Shaping a small helical binder for the methyltransferase RlmH

The target is ribosomal RNA large subunit methyltransferase H, or RlmH, a bacterial enzyme that methylates ribosomal RNA. The site considered here spans two of its helices and the loops beside them, with a mix of hydrophobic and charged side chains.

Target sequence: MFHIDIIAVGRMKQDPFAALWGDYAKRCSWKINLIELDGKSTADEHRKISEKIGKDGYTIMLDERGKALRSLDFSRKLEGLSAEGTTKIRFIIGGADGLSDELRKSADFLLSFGVQTWPHMLVRVMLIEQIYRAQQIIAGHPYHRES

The binder is a 67-residue miniprotein with two helices joined by a loop.

Starting design: MESEEERRRREEEEEYLRFRGKIAKKLAKVVKTEAKNMSPEELEQVVNFMIRLFEDLLEERERAERR

Folding the sequences together gives this model.
Amino acid sequence: MFHIDIIAVGRMKQDPFAALWGDYAKRCSWKINLIELDGKSTADEHRKISEKIGKDGYTIMLDERGKALRSLDFSRKLEGLSAEGTTKIRFIIGGADGLSDELRKSADFLLSFGVQTWPHMLVRVMLIEQIYRAQQIIAGHPYHRES
Amino acid sequence: MESEEERRRREEEEEYLRFRGKIAKKLAKVVKTEAKNMSPEELEQVVNFMIRLFEDLLEERERAERR
Repeated sequence: MFHIDIIAVGRMKQDPFAALWGDYAKRCSWKINLIELDGKSTADEHRKISEKIGKDGYTIMLDERGKALRSLDFSRKLEGLSAEGTTKIRFIIGGADGLSDELRKSADFLLSFGVQTWPHMLVRVMLIEQIYRAQQIIAGHPYHRES
Repeated sequence: MESEEERRRREEEEEYLRFRGKIAKKLAKVVKTEAKNMSPEELEQVVNFMIRLFEDLLEERERAERR
């Protein structure tokens, strides 16, 4: 059983994407916690992100320079983390100016959704969709290795 | 006759398809209400996300039906 924190810069209050995110979050059996941050500057955003990163758990940061994973490979990564005793996963989504080199170096893994420009709020919907999909694959629902 | 395991798998797939369809409908509403607030590039990416959801769905059905 995972406890998943999604730490994201920017607030979805009254954003049309919020309902989409909520639909996926409701369907996840893992505990999902969305932590939204605001900052007065890019540096302030990065400082607040750093304050949310604890010593325990596994930190995955979304960054275009990260590794792109297919959904099956992403699910296998999460399974592997569970087998190694990981119970807390943190996903970090930066603001419009991205993440600092210092933050990226502190990540346990850098994940990429590709090099395309995404609407900022769509990124977190894409993430929760991939988390939901990984959960389905691990539980053996429609993503069985053989069908 | 359908086994209990086959019935369970079919029902799970059907529920999954319904959920995906609901999500696609909500994305379409987001585009309708937010298009004027999005750049052409952003709109394209929302549409690409919708297409990707349906393509994944088609691939899963093809894999399940492959013989």

Structures and outcomes alike come from computer modelling, and none is measured. Each design adds one or two binder mutations to the best design so far and is compared with it.

What happens when Phe19 goes to Ile and Val30 to Phe? Both are in the first helix, where Phe19 lies against the target's Asp23, Tyr24, Arg27 and Tyr132, and Val30 touches its Pro16.

Prediction: The design is less likely to bind, by the model, which cannot place it with confidence. Losing the ring at 19 or crowding position 30 could be responsible.

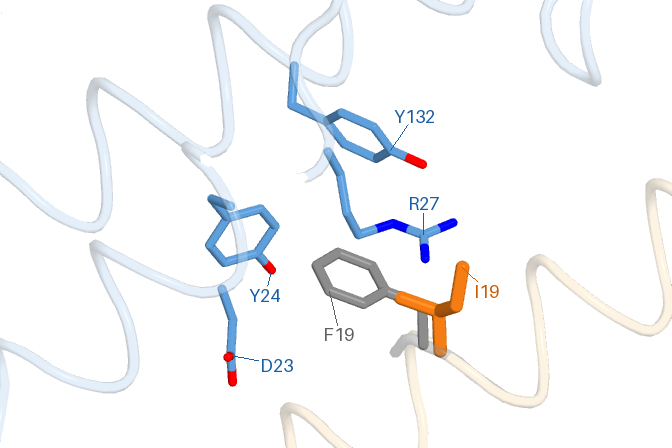
Phe19 to Ile, overlaid on the earlier pose near the target's Asp23, Tyr24, Arg27 and Tyr132, with the old side chain gray, the new one orange and target residues blue. Only one of the repeated predictions is pictured each time, with dashes for its possible hydrogen bonds; a bond that most other predictions lack is treated as absent in the text.

What about Gln45 to His? This second-helix glutamine rests against Gln116 and Trp118 in a target loop.

Prediction: The mutation is predicted to be harmful, and no reliable binding arrangement emerges. A rigid ring may fit beside the loop less easily than a flexible glutamine.

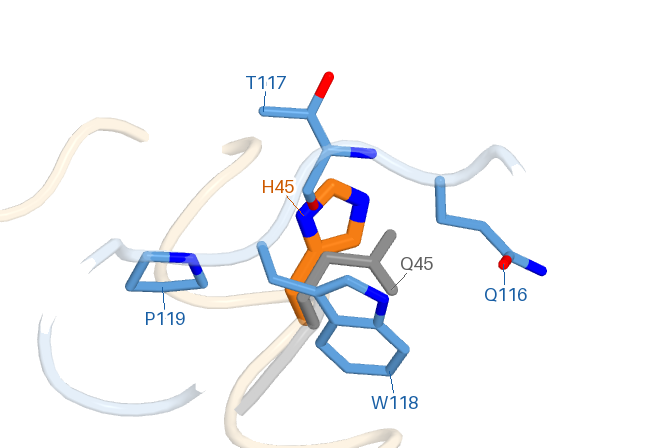
Gln45 to His beside target residues Gln116, Thr117, Trp118 and Pro119.

How does Tyr16 to Glu fare? The tyrosine, in the first helix, leans on the target's Tyr143.

Prediction: This is expected to be a much stronger binder, and it becomes the best design so far. Glu16 forms a salt bridge with the target's Arg27 and a hydrogen bond to its Tyr132, while still touching Tyr143. A carboxylate probably suits this spot because it can satisfy both a positive charge and a hydroxyl. The binder's Arg20 also gains contact with target Tyr143, and its Val46 with target Pro119 and Leu122.

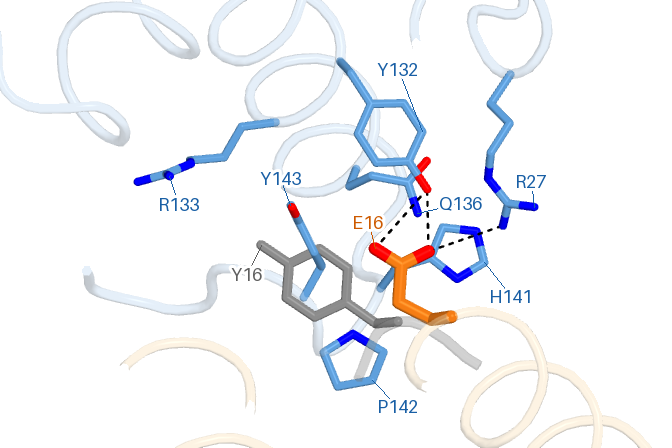
Tyr16 to Glu among target residues including Arg27, Tyr132 and Tyr143.

What follows from Glu41 to Leu with Arg52 to Val? In the second helix, Glu41 only grazes the target's Thr117. Arg52 forms a salt bridge with the target's Glu129, though it also sits near the positive Arg133.

Prediction: Predicted binding is weaker. Leu41 finds no lasting partner, Val52 loses the bridge and hardly reaches target Arg133, and the binder's Val46 loses its contacts. A short hydrophobic side chain may suit this charged patch poorly, but either mutation could carry the cost.

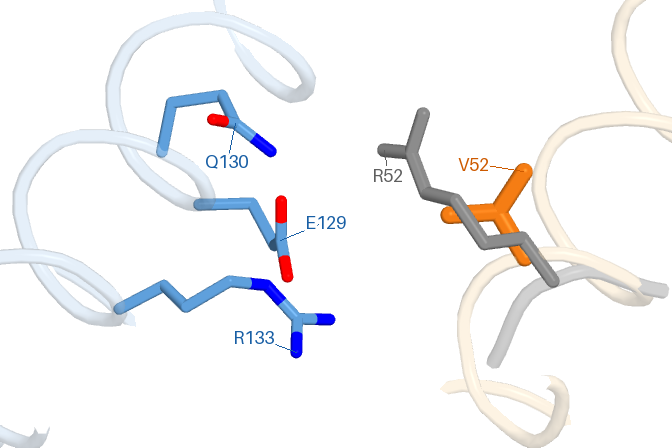
Arg52 to Val near the target's Glu129, Gln130 and Arg133.

What does reversing a charge with Glu34 to Arg do? Glu34 sits late in the first helix, against the target's Pro16.

Prediction: The design is expected to be a weaker binder. Arg34 keeps the proline contact and adds a salt bridge to the target's Asp15, while the binder's Met38 leaves target Phe17. That contact can disappear harmlessly, so the cause is unclear, but a new salt bridge evidently guarantees nothing.

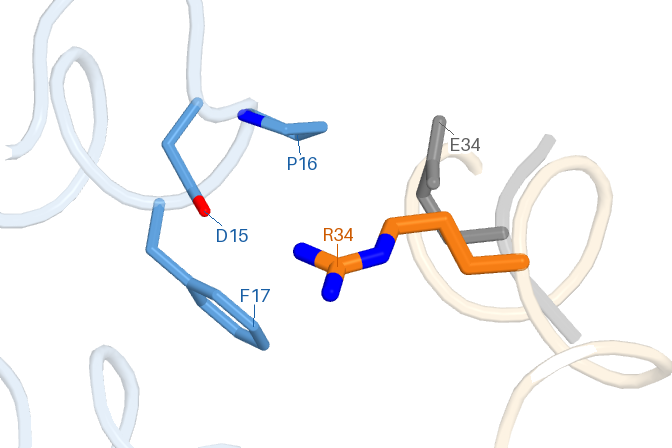
Glu34 to Arg with the target's Asp15, Pro16 and Phe17.

How about Glu15 to Lys and Glu60 to Met? Glu15, in the first helix, forms a salt bridge with the target's Arg27, and Glu60, in the second, touches its Pro142.

Prediction: Predicted binding is about the same, and the pair is not kept. Lys15 hydrogen bonds to target Arg27 through its own backbone, and Met60 lies against target Tyr143. The bridge from position 15 seems dispensable, perhaps because the binder's Glu16 already pairs with that arginine.

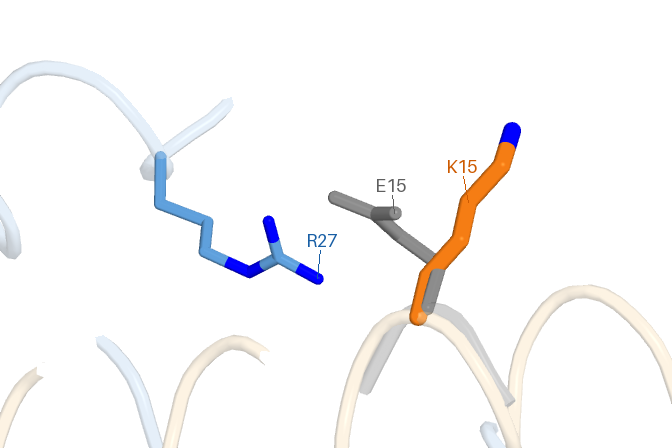
Glu15 to Lys next to the target's Arg27.

What does Phe19 to Tyr, a single added hydroxyl, change? The phenylalanine nestles among the target's Asp23, Tyr24, Arg27 and Tyr132.

Prediction: The design is far less likely to bind, by the model. Tyr19 hydrogen bonds to the backbone of target Asp23 and Tyr24, but the binder's Lys22 loses its salt bridge to Asp23. The pocket probably fits a plain ring closely, so making room for a polar tip costs more than the new bonds return.

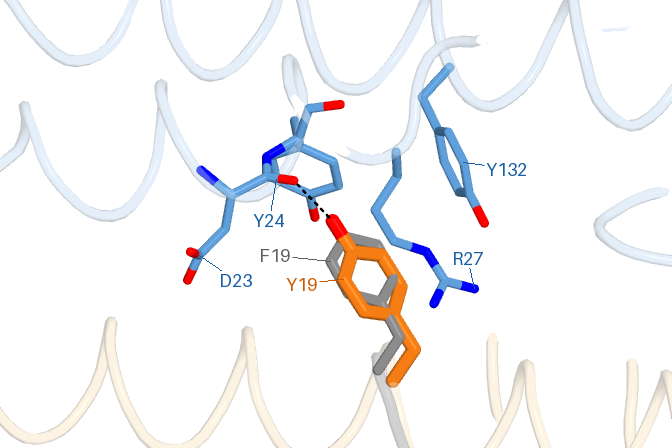
Phe19 to Tyr among the target's Asp23, Tyr24, Arg27 and Tyr132.

What comes of Gln45 to Gly with Val46 to Thr? In the second helix, Gln45 meets the target's Gln116 and Trp118, and Val46 its Pro119 and Leu122.

Prediction: Predicted binding is stronger, making this the best design so far. Gly45 only brushes the target loop and Thr46 stays on Leu122, while the binder's Met38 and Glu41 now settle against target Pro119 and Thr117. Glycine usually destabilizes a helix, but here removing a side chain may let the helix approach the loop. Thr46 could share the credit.

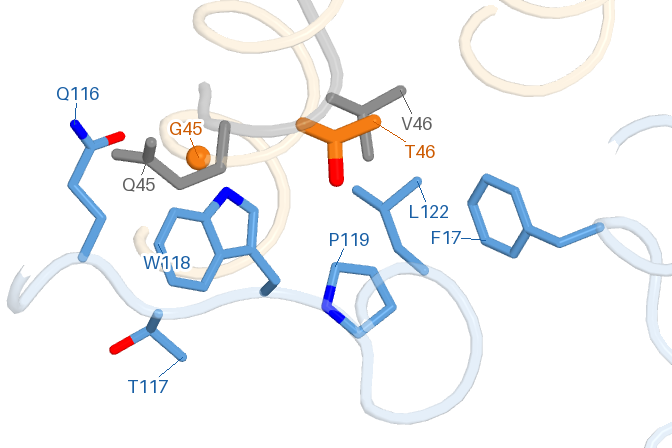
Gln45 to Gly and Val46 to Thr beside the target's Phe17, Gln116, Thr117, Trp118, Pro119 and Leu122.

What if Glu15 goes to Asp? This shortens the side chain that pairs with the target's Arg27.

Prediction: The mutation is predicted to be harmless, with no gain, and is set aside. Asp15 keeps the salt bridge, so the exact reach seems unimportant. The binder's Arg52 loses its bridge to target Glu129 without evident cost.

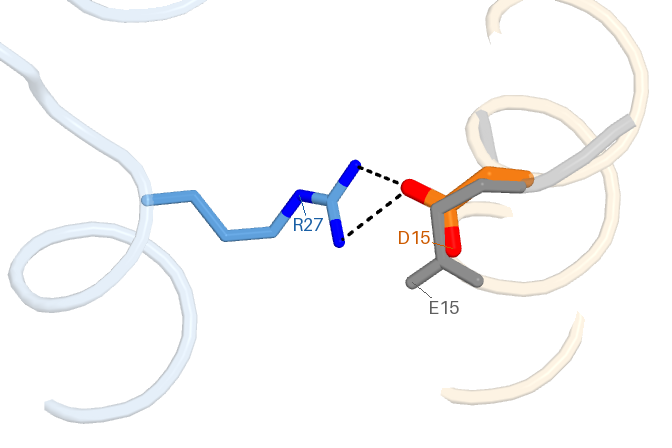
Glu15 to Asp beside the target's Arg27.

How does the model treat Glu44 to Leu? This second-helix glutamate just skims the target's Gln116.

Prediction: Predicted binding is essentially unchanged, so Glu44 stays. Leu44 has no consistent partner, although contacts shift around the binder's Arg52 and elsewhere. A hydrophobic side chain presumably offers little without a surface to cover.

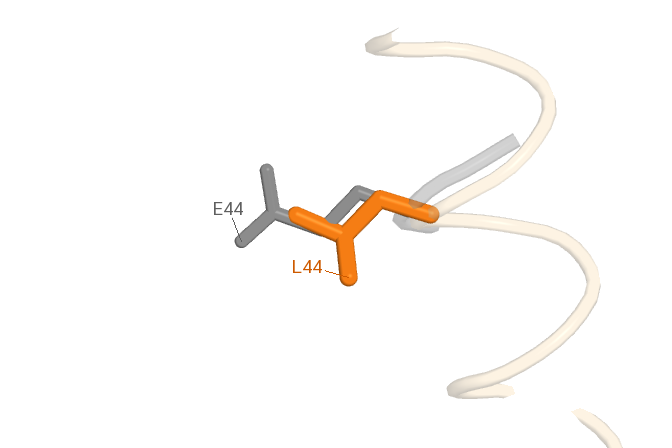
Glu44 to Leu, with no target residue close enough to be drawn.

What is the effect of Ile23 to Ser? In the first helix, this isoleucine covers the target's Leu20, Asp23 and Tyr24.

Prediction: The design is about as likely to bind, by the model, and is not carried forward. Ser23 retains only the contact with target Tyr24. The contacts do not explain why so much packing can be given up.

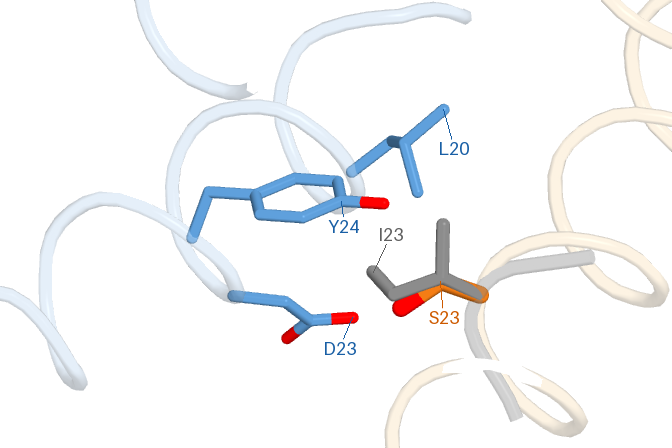
Ile23 to Ser facing the target's Leu20, Asp23 and Tyr24.

What about Leu27 to Thr together with Glu42 to Lys? Leu27, in the first helix, touches the target's Leu20, and Glu42, in the second, its Pro119.

Prediction: The pair is predicted to be neutral and is dropped. Thr27 scarcely reaches target Leu20, while Lys42 stretches along Thr117, Trp118 and Pro119. Both positions may be tolerant, or a loss and a gain may cancel.

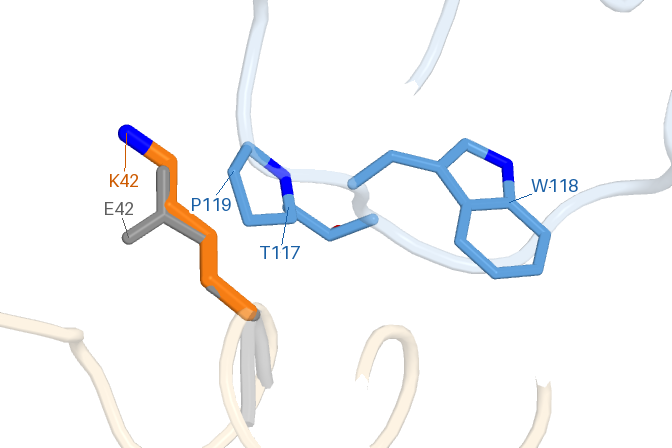
Glu42 to Lys along the target's Thr117, Trp118 and Pro119.

How does Phe19 to Tyr behave alongside Glu42 to Phe? Phe19 occupies its pocket by the target's Tyr24 and Arg27, and Glu42 rests on its Pro119.

Prediction: A much weaker binder is expected. Tyr19 again hydrogen bonds to the target backbone, and the binder's Ile23 slips off target Leu20. Phe42 covers target Thr117, Trp118 and Pro119 without rescuing the design. Given its effect alone, the tyrosine is the likely cause.

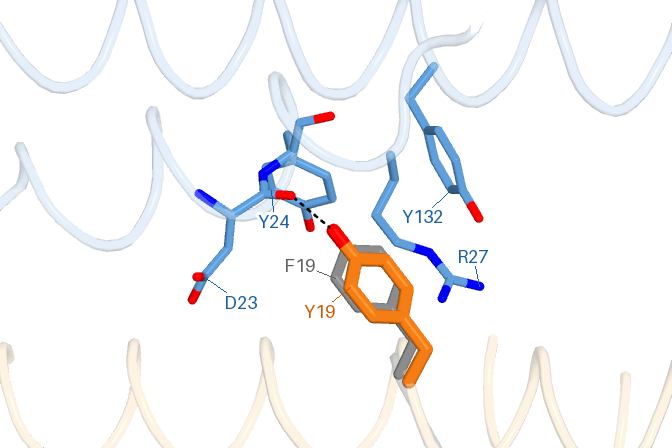
Phe19 to Tyr with target residues Asp23, Tyr24, Arg27 and Tyr132.

And Phe19 to Tyr with Glu42 to Met? The starting contacts are the same, the target's Tyr24 pocket for Phe19 and its Pro119 for Glu42.

Prediction: Predicted binding is weaker, though the drop is smaller. Tyr19 bonds to the backbone of target Asp23 but no longer packs against Tyr24 or Tyr132, and Met42 lies along the target loop. Methionine may soften the damage, but every design with Tyr19 falls behind.

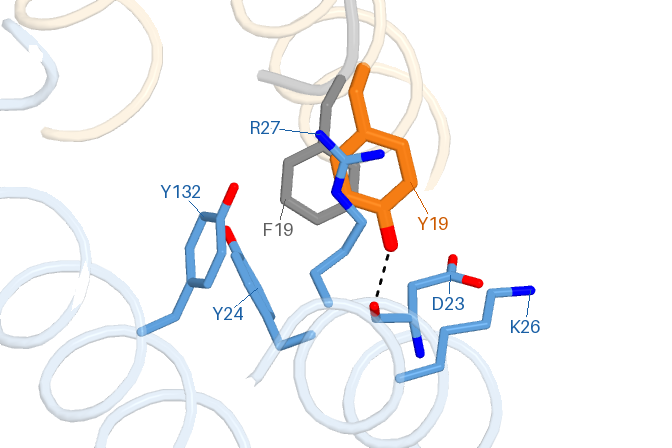
Phe19 to Tyr near the target's Asp23, Tyr24, Lys26, Arg27 and Tyr132.

What do the conservative mutations Val30 to Ile and Arg52 to Lys bring? Val30 contacts the target's Pro16 and Phe17, and Arg52 bridges to its Glu129 near Arg133.

Prediction: The likelihood of binding hardly moves, by the model, and neither is kept. Ile30 preserves both contacts, while Lys52 loses the bridge and remains near target Arg133. This suggests that the missing bridge alone does not explain the earlier result with Val52.

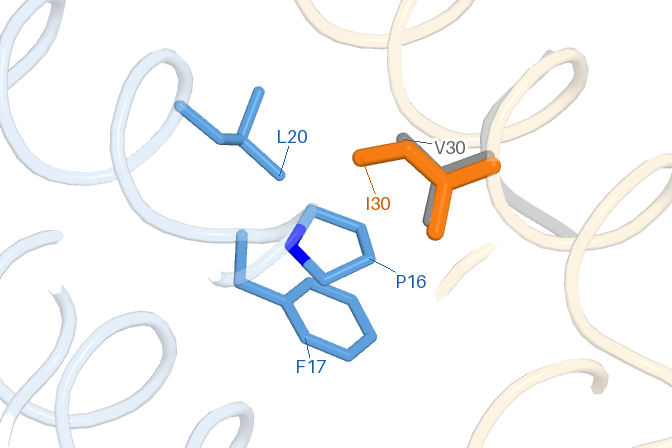
Val30 to Ile beside the target's Pro16, Phe17 and Leu20.

What happens with Glu15 to Ser and Ala64 to Val? Glu15 pairs with the target's Arg27, while Ala64, near the end of the second helix, has no regular contact.

Prediction: This design is expected to be a stronger binder and becomes the best design so far. Ser15 hydrogen bonds to target Arg27 through both its side chain and its backbone, and Val64 stays clear of the target. A small polar residue may hold the arginine neatly beside the binder's Glu16, though an indirect contribution from Val64 cannot be excluded.

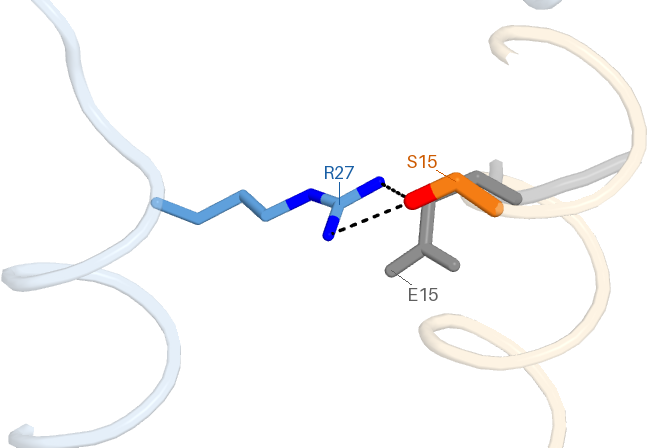
Glu15 to Ser by the target's Arg27.

How do Arg20 to Trp and Gly45 to Thr play out? Arg20, in the first helix, lies against the target's Tyr143, and the backbone of Gly45 hydrogen bonds to its Trp118.

Prediction: Together they are predicted to be very harmful. Trp20 makes no stable contact. Thr45 presses against target Gln116 and Trp118 and bonds to the backbone of Thr117, but the bond to Trp118 is gone. Crowding at 45 would fit the histidine result, although the loss at 20 may matter as much.

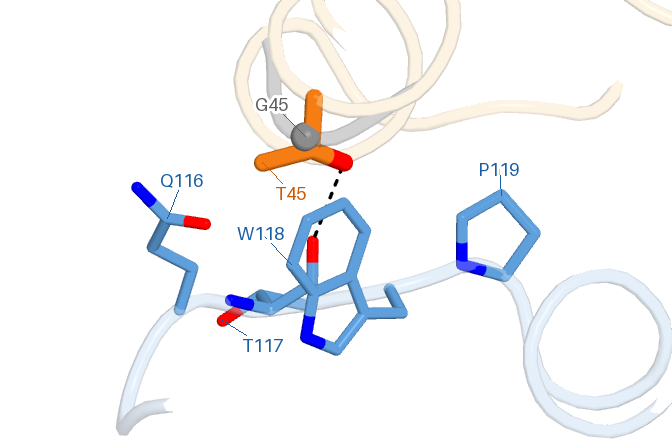
Gly45 to Thr against the target's Gln116, Thr117, Trp118 and Pro119.

What about Glu12 to Gln with Glu60 to Leu? They sit in the first and second helices respectively, and neither now holds a steady contact with the target.

Prediction: Predicted binding stays level, and the mutations are left behind. Neither new residue engages the target, which probably explains why removing two charges matters so little.

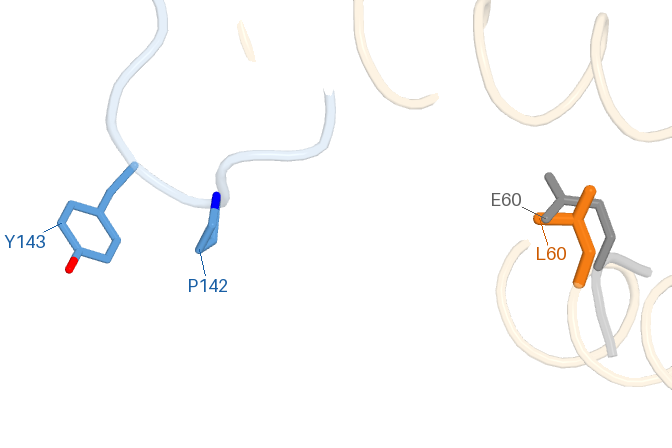
Glu60 to Leu near the target's Pro142 and Tyr143.

What results from Glu42 to Met and Leu53 to Phe? In the second helix, Glu42 touches the target's Trp118 and Pro119, and Leu53 its Glu129.

Prediction: The design is less likely to bind, by the model. Met42 adds contact with target Thr117, but Phe53 leaves Glu129 and only grazes Tyr24. The binder's Phe49 also loses its hold on target Val125 and Glu129. The larger ring at 53 may disturb its neighbor, though Met42 is not tested alone.

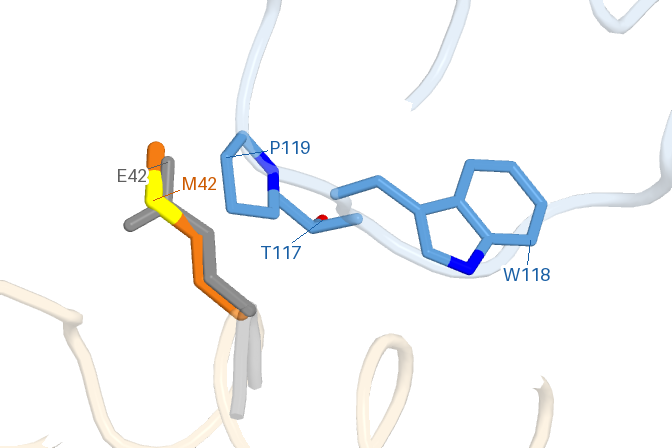
Glu42 to Met beside the target's Thr117, Trp118 and Pro119.

The best design overall carries Glu15 to Ser, Tyr16 to Glu, Gln45 to Gly, Val46 to Thr and Ala64 to Val. Its modelled interface is confident, and it is expected to be a much stronger binder than the starting design.

Final design: MESEEERRRREEEESELRFRGKIAKKLAKVVKTEAKNMSPEELEGTVNFMIRLFEDLLEERERVERR

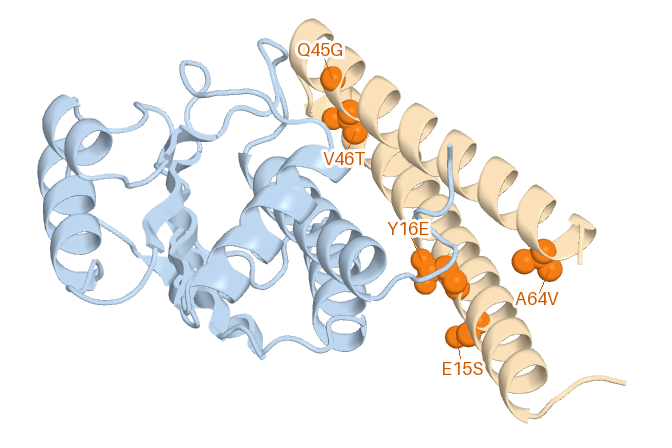
The whole final complex, with the target pale blue, the binder pale orange and side chains that differ from the start as orange spheres.

On the binder's first helix, the predictions favor a glutamate at 16, paired with the target's Arg27 and Tyr132, and a plain phenylalanine at 19 in the neighboring pocket. A small polar serine at 15 appears to complement them. Positions 23, 27 and 30 cover the target's hydrophobic patch around Pro16, Phe17, Leu20 and Tyr24, and tolerate some variation.

On the second helix, they favor glycine at 45 with threonine at 46, close to the target's Trp118 and Leu122. The binder's Phe49, never mutated, spans target Leu122, Val125 and Met126, while its Arg52 and Asp56 meet the opposite charges of target Glu129 and Arg133.

The predictions argue against tyrosine at 19, histidine at 45 and arginine at 34. Less certainly, since they appear only in pairs, they also disfavor Ile19 with Phe30, Trp20 with Thr45, Leu41 with Val52, and Met42 with Phe53. Across these designs, a close fit seems to count for more than an extra hydrogen bond or added hydrophobic bulk.